How do you grip a surface where greasy side chains alternate with exposed backbone and charged groups? Covering the nonpolar patches also takes water away from their polar neighbors, which then need new partners. That is the problem at this site on an Asp23/Gls24 family envelope stress response protein from a Tissierellia bacterium. All structures and outcomes here are computed, and nobody has measured binding.

Target sequence: MSIIKNYKHGIHVISEEVIEEIAYKAASECYGVVDLSPKSAGSVRSLLKMDPSNRGVKIEIVDNCVNVTLFLILRYGVKVSVVARNVMDNVKYKIEDLLDIPVESVNVSIEGVSTGE

Starting minibinder, 75 residues: SNFYMSEEFIMMSILNLSEHAEEEGDEEAKEQVEMMIDDFKSENIPLSKDVIEFYYNKVKEAGDEEAAELFKQLL

Structure prediction before any mutation:
Amino acid sequence: MSIIKNYKHGIHVISEEVIEEIAYKAASECYGVVDLSPKSAGSVRSLLKMDPSNRGVKIEIVDNCVNVTLFLILRYGVKVSVVARNVMDNVKYKIEDLLDIPVESVNVSIEGVSTGE
Amino acid sequence: SNFYMSEEFIMMSILNLSEHAEEEGDEEAKEQVEMMIDDFKSENIPLSKDVIEFYYNKVKEAGDEEAAELFKQLL
């Protein structure tokens, strides 16, 4: 799925894959985020009918607005409320700054923890 | 612009991490679930009892007694 932006000198197409890549990198660089999970187990997803991409990012485009869902693996011991807020802020900022498209929501699901570096 | 951490995703995070901890025998993940519950309670994050009860009833109907106990801690 794509967002189409019209300019005086042409049309730009912003693909879901570009949005996904920006979201992935913006989340990955936040303190306390070890990785994003390409898989999620359990029945909770059926309640929300959400499937992550192969990089732990789900993009939905509605009326040229972006909704992002992130599936995170966090560093053990972090304060989840703080890390999640920082991730949400940074992902929204990066998408809007780099692509000039509005982000309606950024949602976070915690999939695991690691002592990874 | 509006920018929210959804009550549903908080509940989903607790479930997903708890399920992972049990399936993998991951004691760190298990401890993180308890810390997450304490974090969300201590930060006075607005988790409505109606949402907690909805997810509690759903997991109880599915026969997941361990998840039901986790959500009961939030009530």

The binder's N-terminal loop lies against the target helix carrying M88, its helix 1 follows the target strand around I110, and its helix 2 covers target Y76 through S81. Each mutant is built on the best design so far, the incumbent, and compared with it. Residues belong to the binder unless labeled as the target's.

L17->D/Q32->L is predicted to weaken binding greatly. L17 in helix 1 rests on target G112 and V113, while Q32 in helix 2 hydrogen-bonds to the backbone of target G77 and V78. The mutant cannot be placed reliably, perhaps because one swap puts charge into a nonpolar contact and the other removes hydrogen bonding.

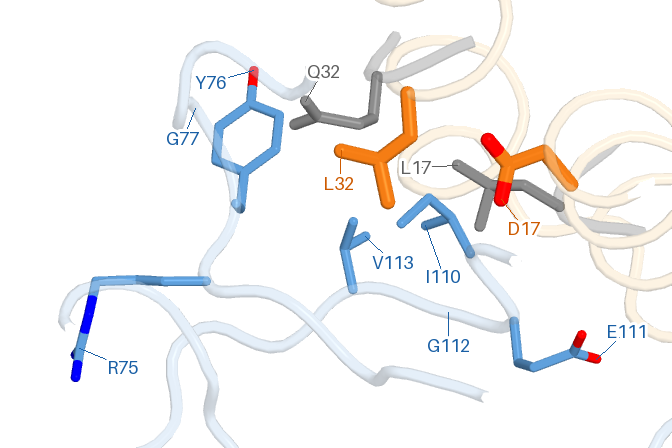
L17->D/Q32->L near target G77, G112 and V113, with old side chains gray, new ones orange and target residues blue. Throughout, dashed lines are the polar contacts of just the one model drawn; the description keeps to bonds found in a majority of the models.

With E23->A/M36->Y, predicted affinity falls. E23 only grazes target A41, whereas M36 nestles against target V80 and I110. A rigid ring may fit there less well than flexible methionine, though no dependable complex emerges to confirm that.

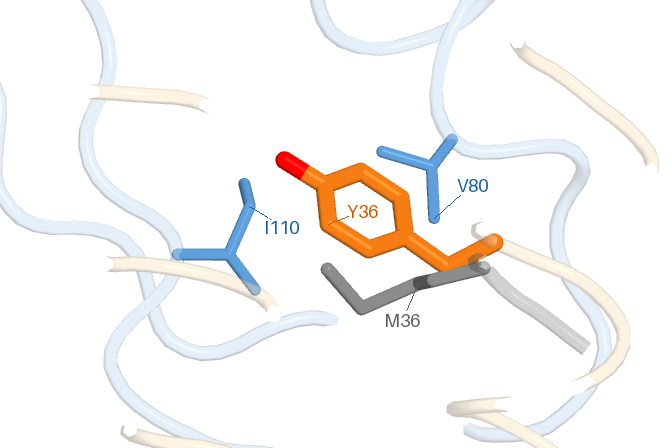
M36->Y beside target V80 and I110.

F3->Y/H20->I is computed to be unfavorable. Loop residue F3 lies against target M88, K92 and V106, and H20 skims target E111. Burying tyrosine's hydroxyl could be costly, but the binding geometry is uncertain and either swap could be responsible.

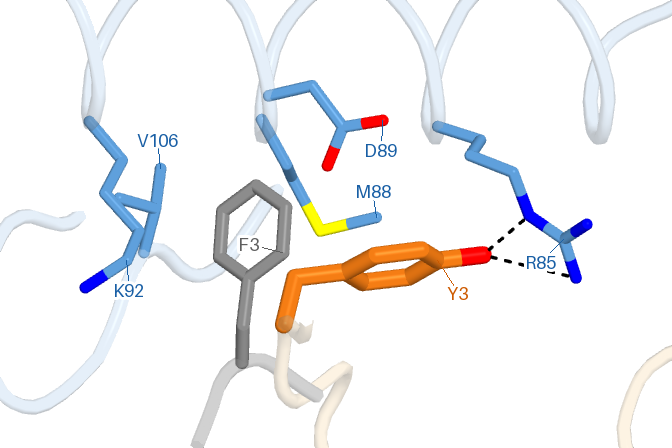
F3->Y among target M88, K92 and V106.

With Y4->D/D26->I, the modelled interface improves, and this becomes the incumbent. Y4 hardly reaches target M88, whereas D4 forms a salt bridge with target R85, a plausible source of the gain. I26, also in a loop, makes no lasting target contact. Meanwhile L17 trades target V113 for I110, and E28 picks up target T115.

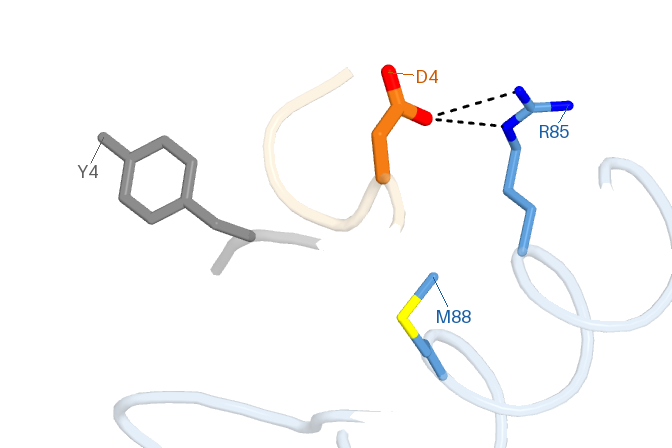
Y4->D beside target R85 and M88.

M5->I/M36->E sends predicted affinity sharply down, leaving no trustworthy placement. M5 covers target A84 and V108, and M36 covers target V80. These nonpolar spots probably accommodate a branched side chain or a carboxylate poorly.

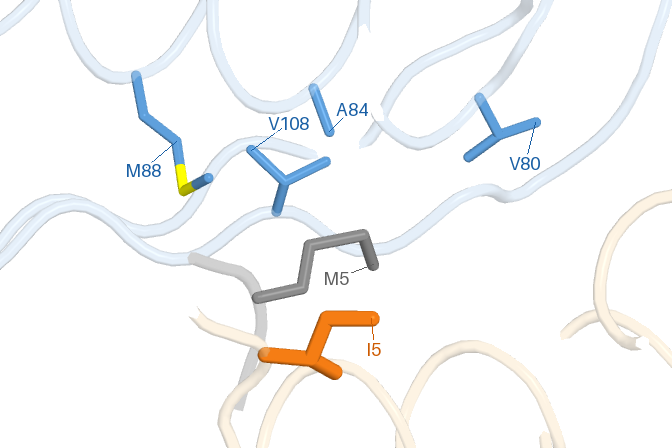
M5->I near target A84, M88 and V108.

S1->A/E28->M is predicted to diminish binding. S1 just brushes target R85, while E28 in helix 2 leans on target Y76 and T115. The new arrangement is unresolved, and the old contacts offer no clear explanation.

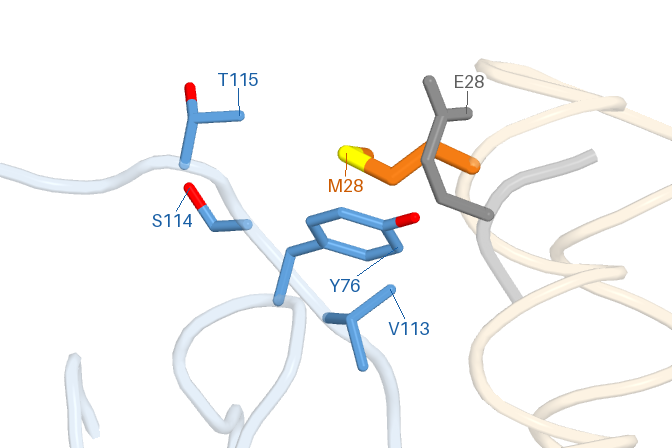
E28->M beside target Y76 and T115.

Under N16->W/M35->I, the modelled interface deteriorates badly. N16 hydrogen-bonds to target S109 and E111 on the strand, and M35 touches target Y76. No convincing complex forms, possibly because a bulky indole cannot reproduce the small amide's bonds.

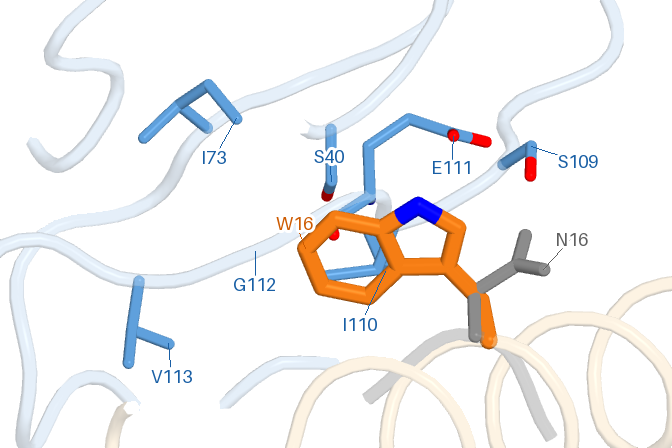
N16->W near target S109, I110 and E111.

S13->A/L17->E is computed to be strongly unfavorable. S13 hydrogen-bonds to the backbone of target I110, and L17 presses against target I110 and G112. Deleting the hydroxyl while adding charge nearby may explain why the binder finds no definite seat.

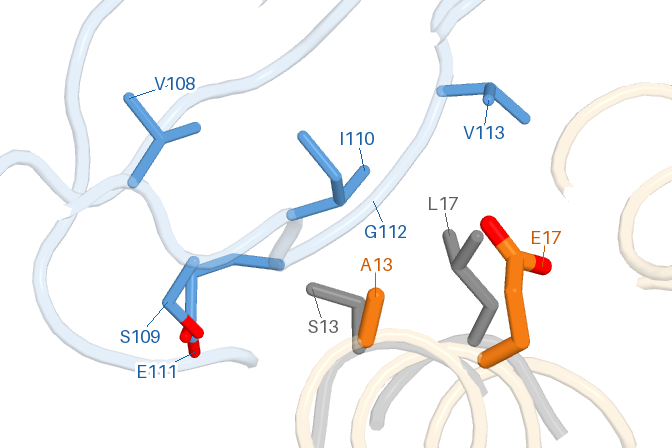
S13->A/L17->E along target V108 through V113.

Predicted affinity falls steeply for E31->M/Q32->Y, whose docking is unreliable. E31 hydrogen-bonds to target Y76, and Q32 to the backbone just beyond it. Glutamine's amide can donate and accept at once, in a geometry that tyrosine probably cannot match.

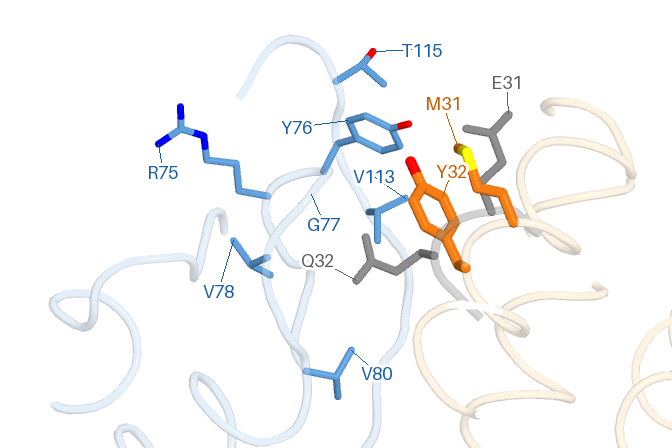
E31->M/Q32->Y around target Y76, G77 and V78.

L17->Q/A29->S is predicted to weaken binding severely, with no settled orientation. A29 scarcely meets target V113, while L17 covers target I110 and G112. Glutamine is neutral, so the trouble at position 17 may be polarity in general, though the serine could contribute.

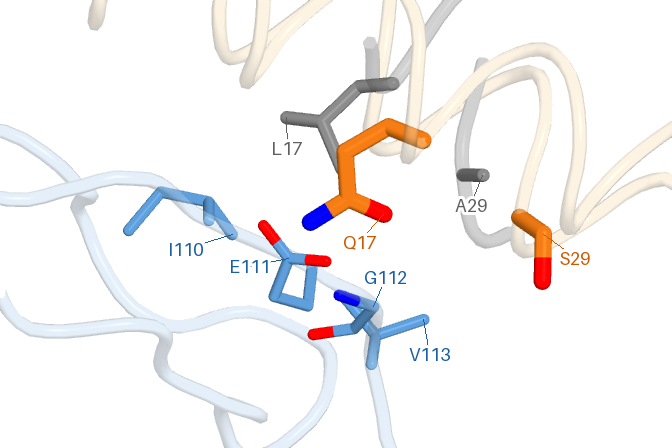
L17->Q/A29->S near target I110, G112 and V113.

The modelled interface deteriorates markedly with H20->W/E31->F. In the incumbent, H20 sits against target G112 and E31 bonds to target Y76. The larger aromatics might crowd these spots, but there is no credible bound structure to check.

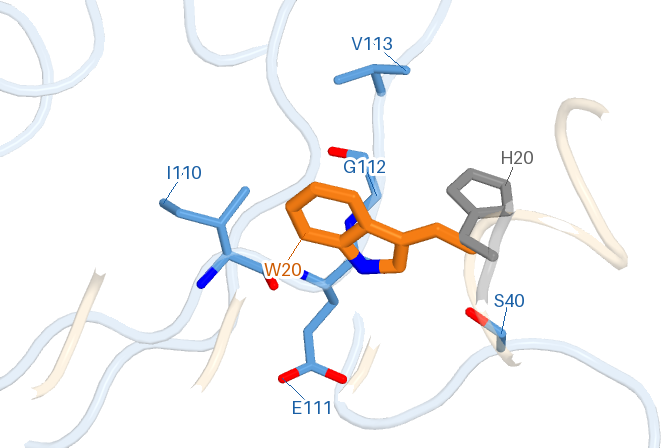
H20->W near target E111, G112 and V113.

E24->M/E43->K is computed to be highly unfavorable. E24 has no persistent target contact, but E43 in helix 2 pairs with target K79. Turning that attraction into repulsion is a likely reason the binder loses its defined position.

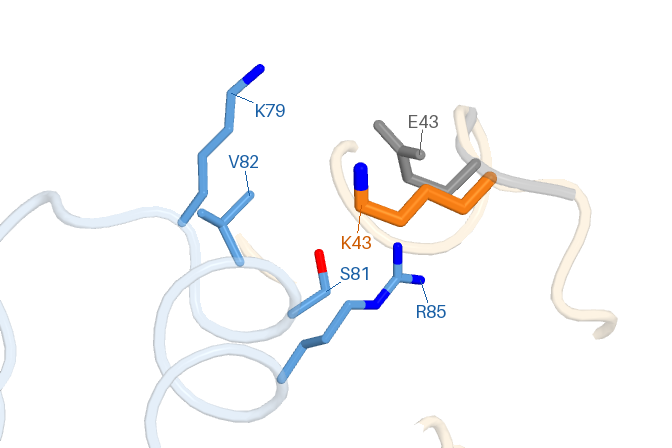
E43->K near target K79, S81 and R85.

L17->V/D39->W is predicted to diminish binding drastically, leaving the geometry in doubt. D39 hydrogen-bonds to the backbone of target V80 and S81 and to the latter's side chain, as suits a carboxylate at the start of a helix. Tryptophan cannot mimic that, and valine may be too short to replace L17.

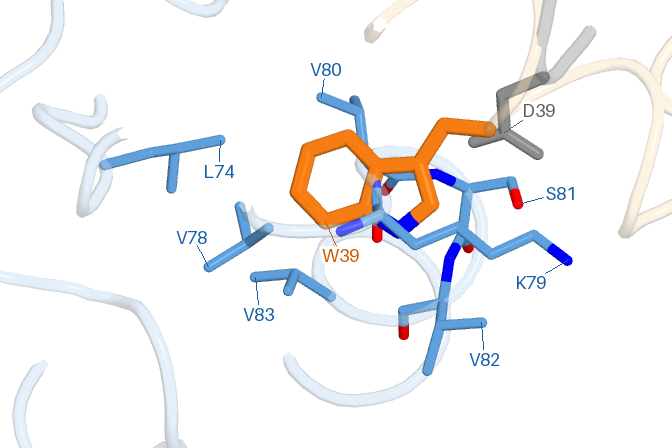
D39->W beside target K79, V80 and S81.

For E28->K/D39->E, predicted affinity plunges, again without a reliable complex. Position 39 keeps its charge, so the extra methylene may misalign its bonds to target V80 and S81. The charge reversal beside target Y76 and T115 could also matter.

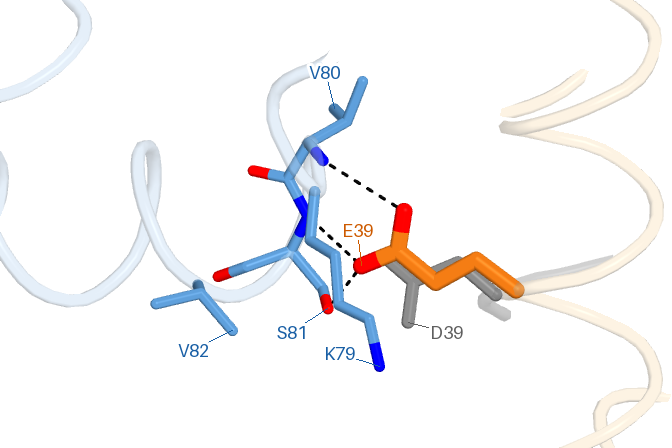
D39->E beside target K79 through V82.

H20->Q/E31->K is predicted to boost binding greatly, and both swaps join the incumbent. Q20 keeps the contact with target G112 and adds a hydrogen bond to the backbone of target V113, plausibly securing helix 1 further along the strand. K31 still rests on target Y76 but loses the hydrogen bond. Q32 also gains contact with target Y76, and F40 with target V80.

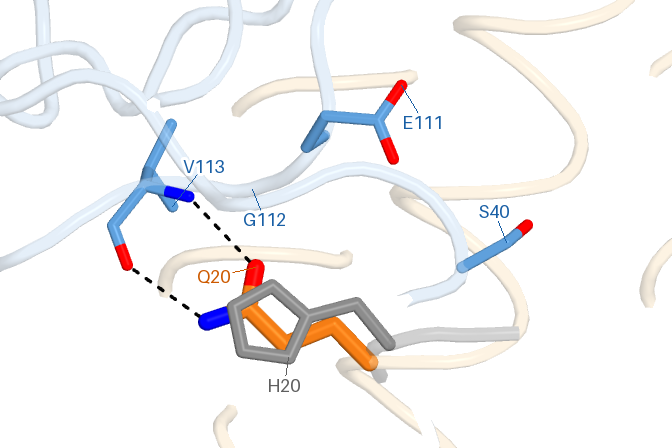
H20->Q near target E111, G112 and V113.

With Q32->L/D39->E, the modelled interface deteriorates sharply. L32 touches target V80 but gives up the backbone bonds to target G77 and V78. E39 keeps a side-chain bond to target S81, yet loses its backbone bonds and the incumbent's salt bridge to target K79. F3 also shifts from target M88 and K92 to V80 and S81, suggesting that the lost bonds help hold the binder in register.

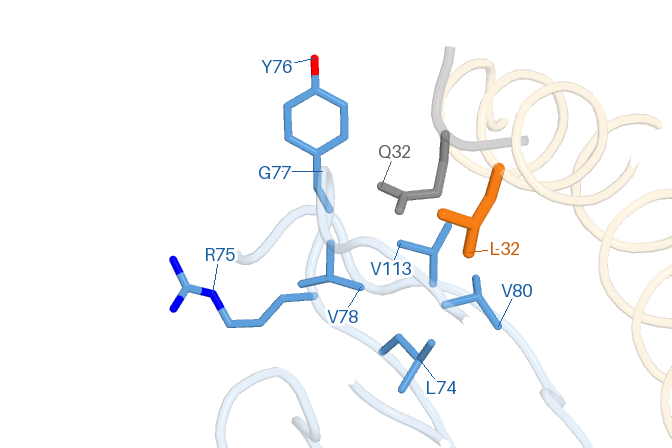
Q32->L near target G77, V78 and V80.

M12->E/K31->E leaves predicted affinity essentially unchanged, so the incumbent stays. M12 only flanks target S109, and E12 finds no stable partner. E31 regains its hydrogen bond to target Y76, while D39 loses its salt bridge. Since K31 appears dispensable, Q20 probably accounts for the earlier gain.

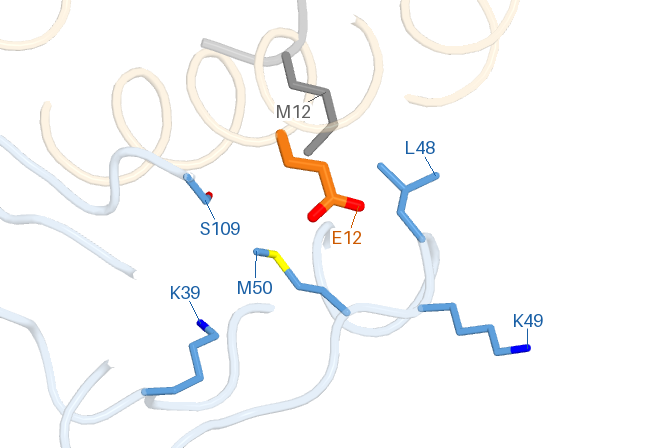
M12->E near target M50 and S109.

D4->Y/K31->E is predicted to weaken binding. Y4 exchanges the salt bridge with target R85 for a glancing contact with target M88. E31 again bonds to target Y76, Q32 loses contact with that ring, and D39 loses its salt bridge. Because the previous mutant tolerates K31->E, removing D4 is the likelier cause.

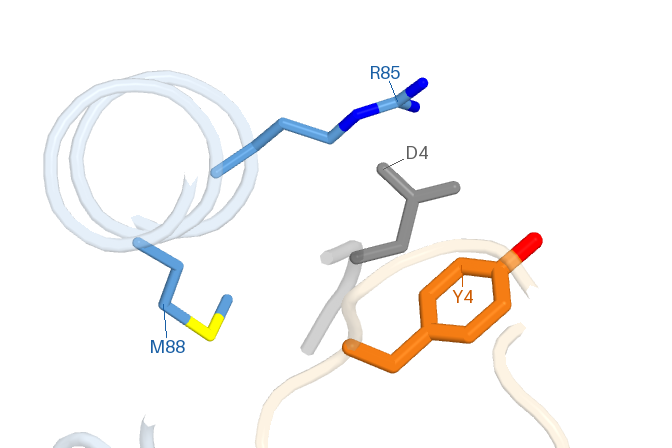
D4->Y beside target R85 and M88.

The best design overall carries Y4->D/H20->Q/D26->I/E31->K. Its interface is modelled with confidence, and its predicted binding is far stronger than the starting design's.

Final sequence: SNFDMSEEFIMMSILNLSEQAEEEGIEEAKKQVEMMIDDFKSENIPLSKDVIEFYYNKVKEAGDEEAAELFKQLL

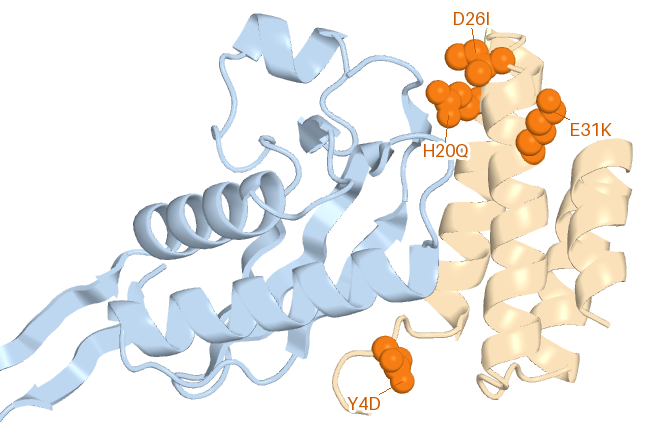
The final complex, with the target pale blue, the binder pale orange and side chains that differ from the start as orange spheres.

The predictions favor polar side chains sized to reach the target's backbone: S13 and N16 at target I110, Q20 at target V113, Q32 at target G77 and V78, and D39 at target V80 and S81. Around these they favor nonpolar packing, with F3 and M5 on the target helix and strand, F9 and L17 along the strand, and M35, M36 and F40 over target Y76 and V80. Acids are preferred at positions 4 and 43, facing target R85 and K79, while positions 12 and 31 seem to allow some variation.

Since the swaps come in pairs, individual blame remains an inference. Still, the predictions argue against polar or shorter residues at 17, tryptophan at 16 or 20, tyrosine or glutamate at 36, positive charge at 43, and replacing Q32 or D39, even with a swap as mild as aspartate to glutamate.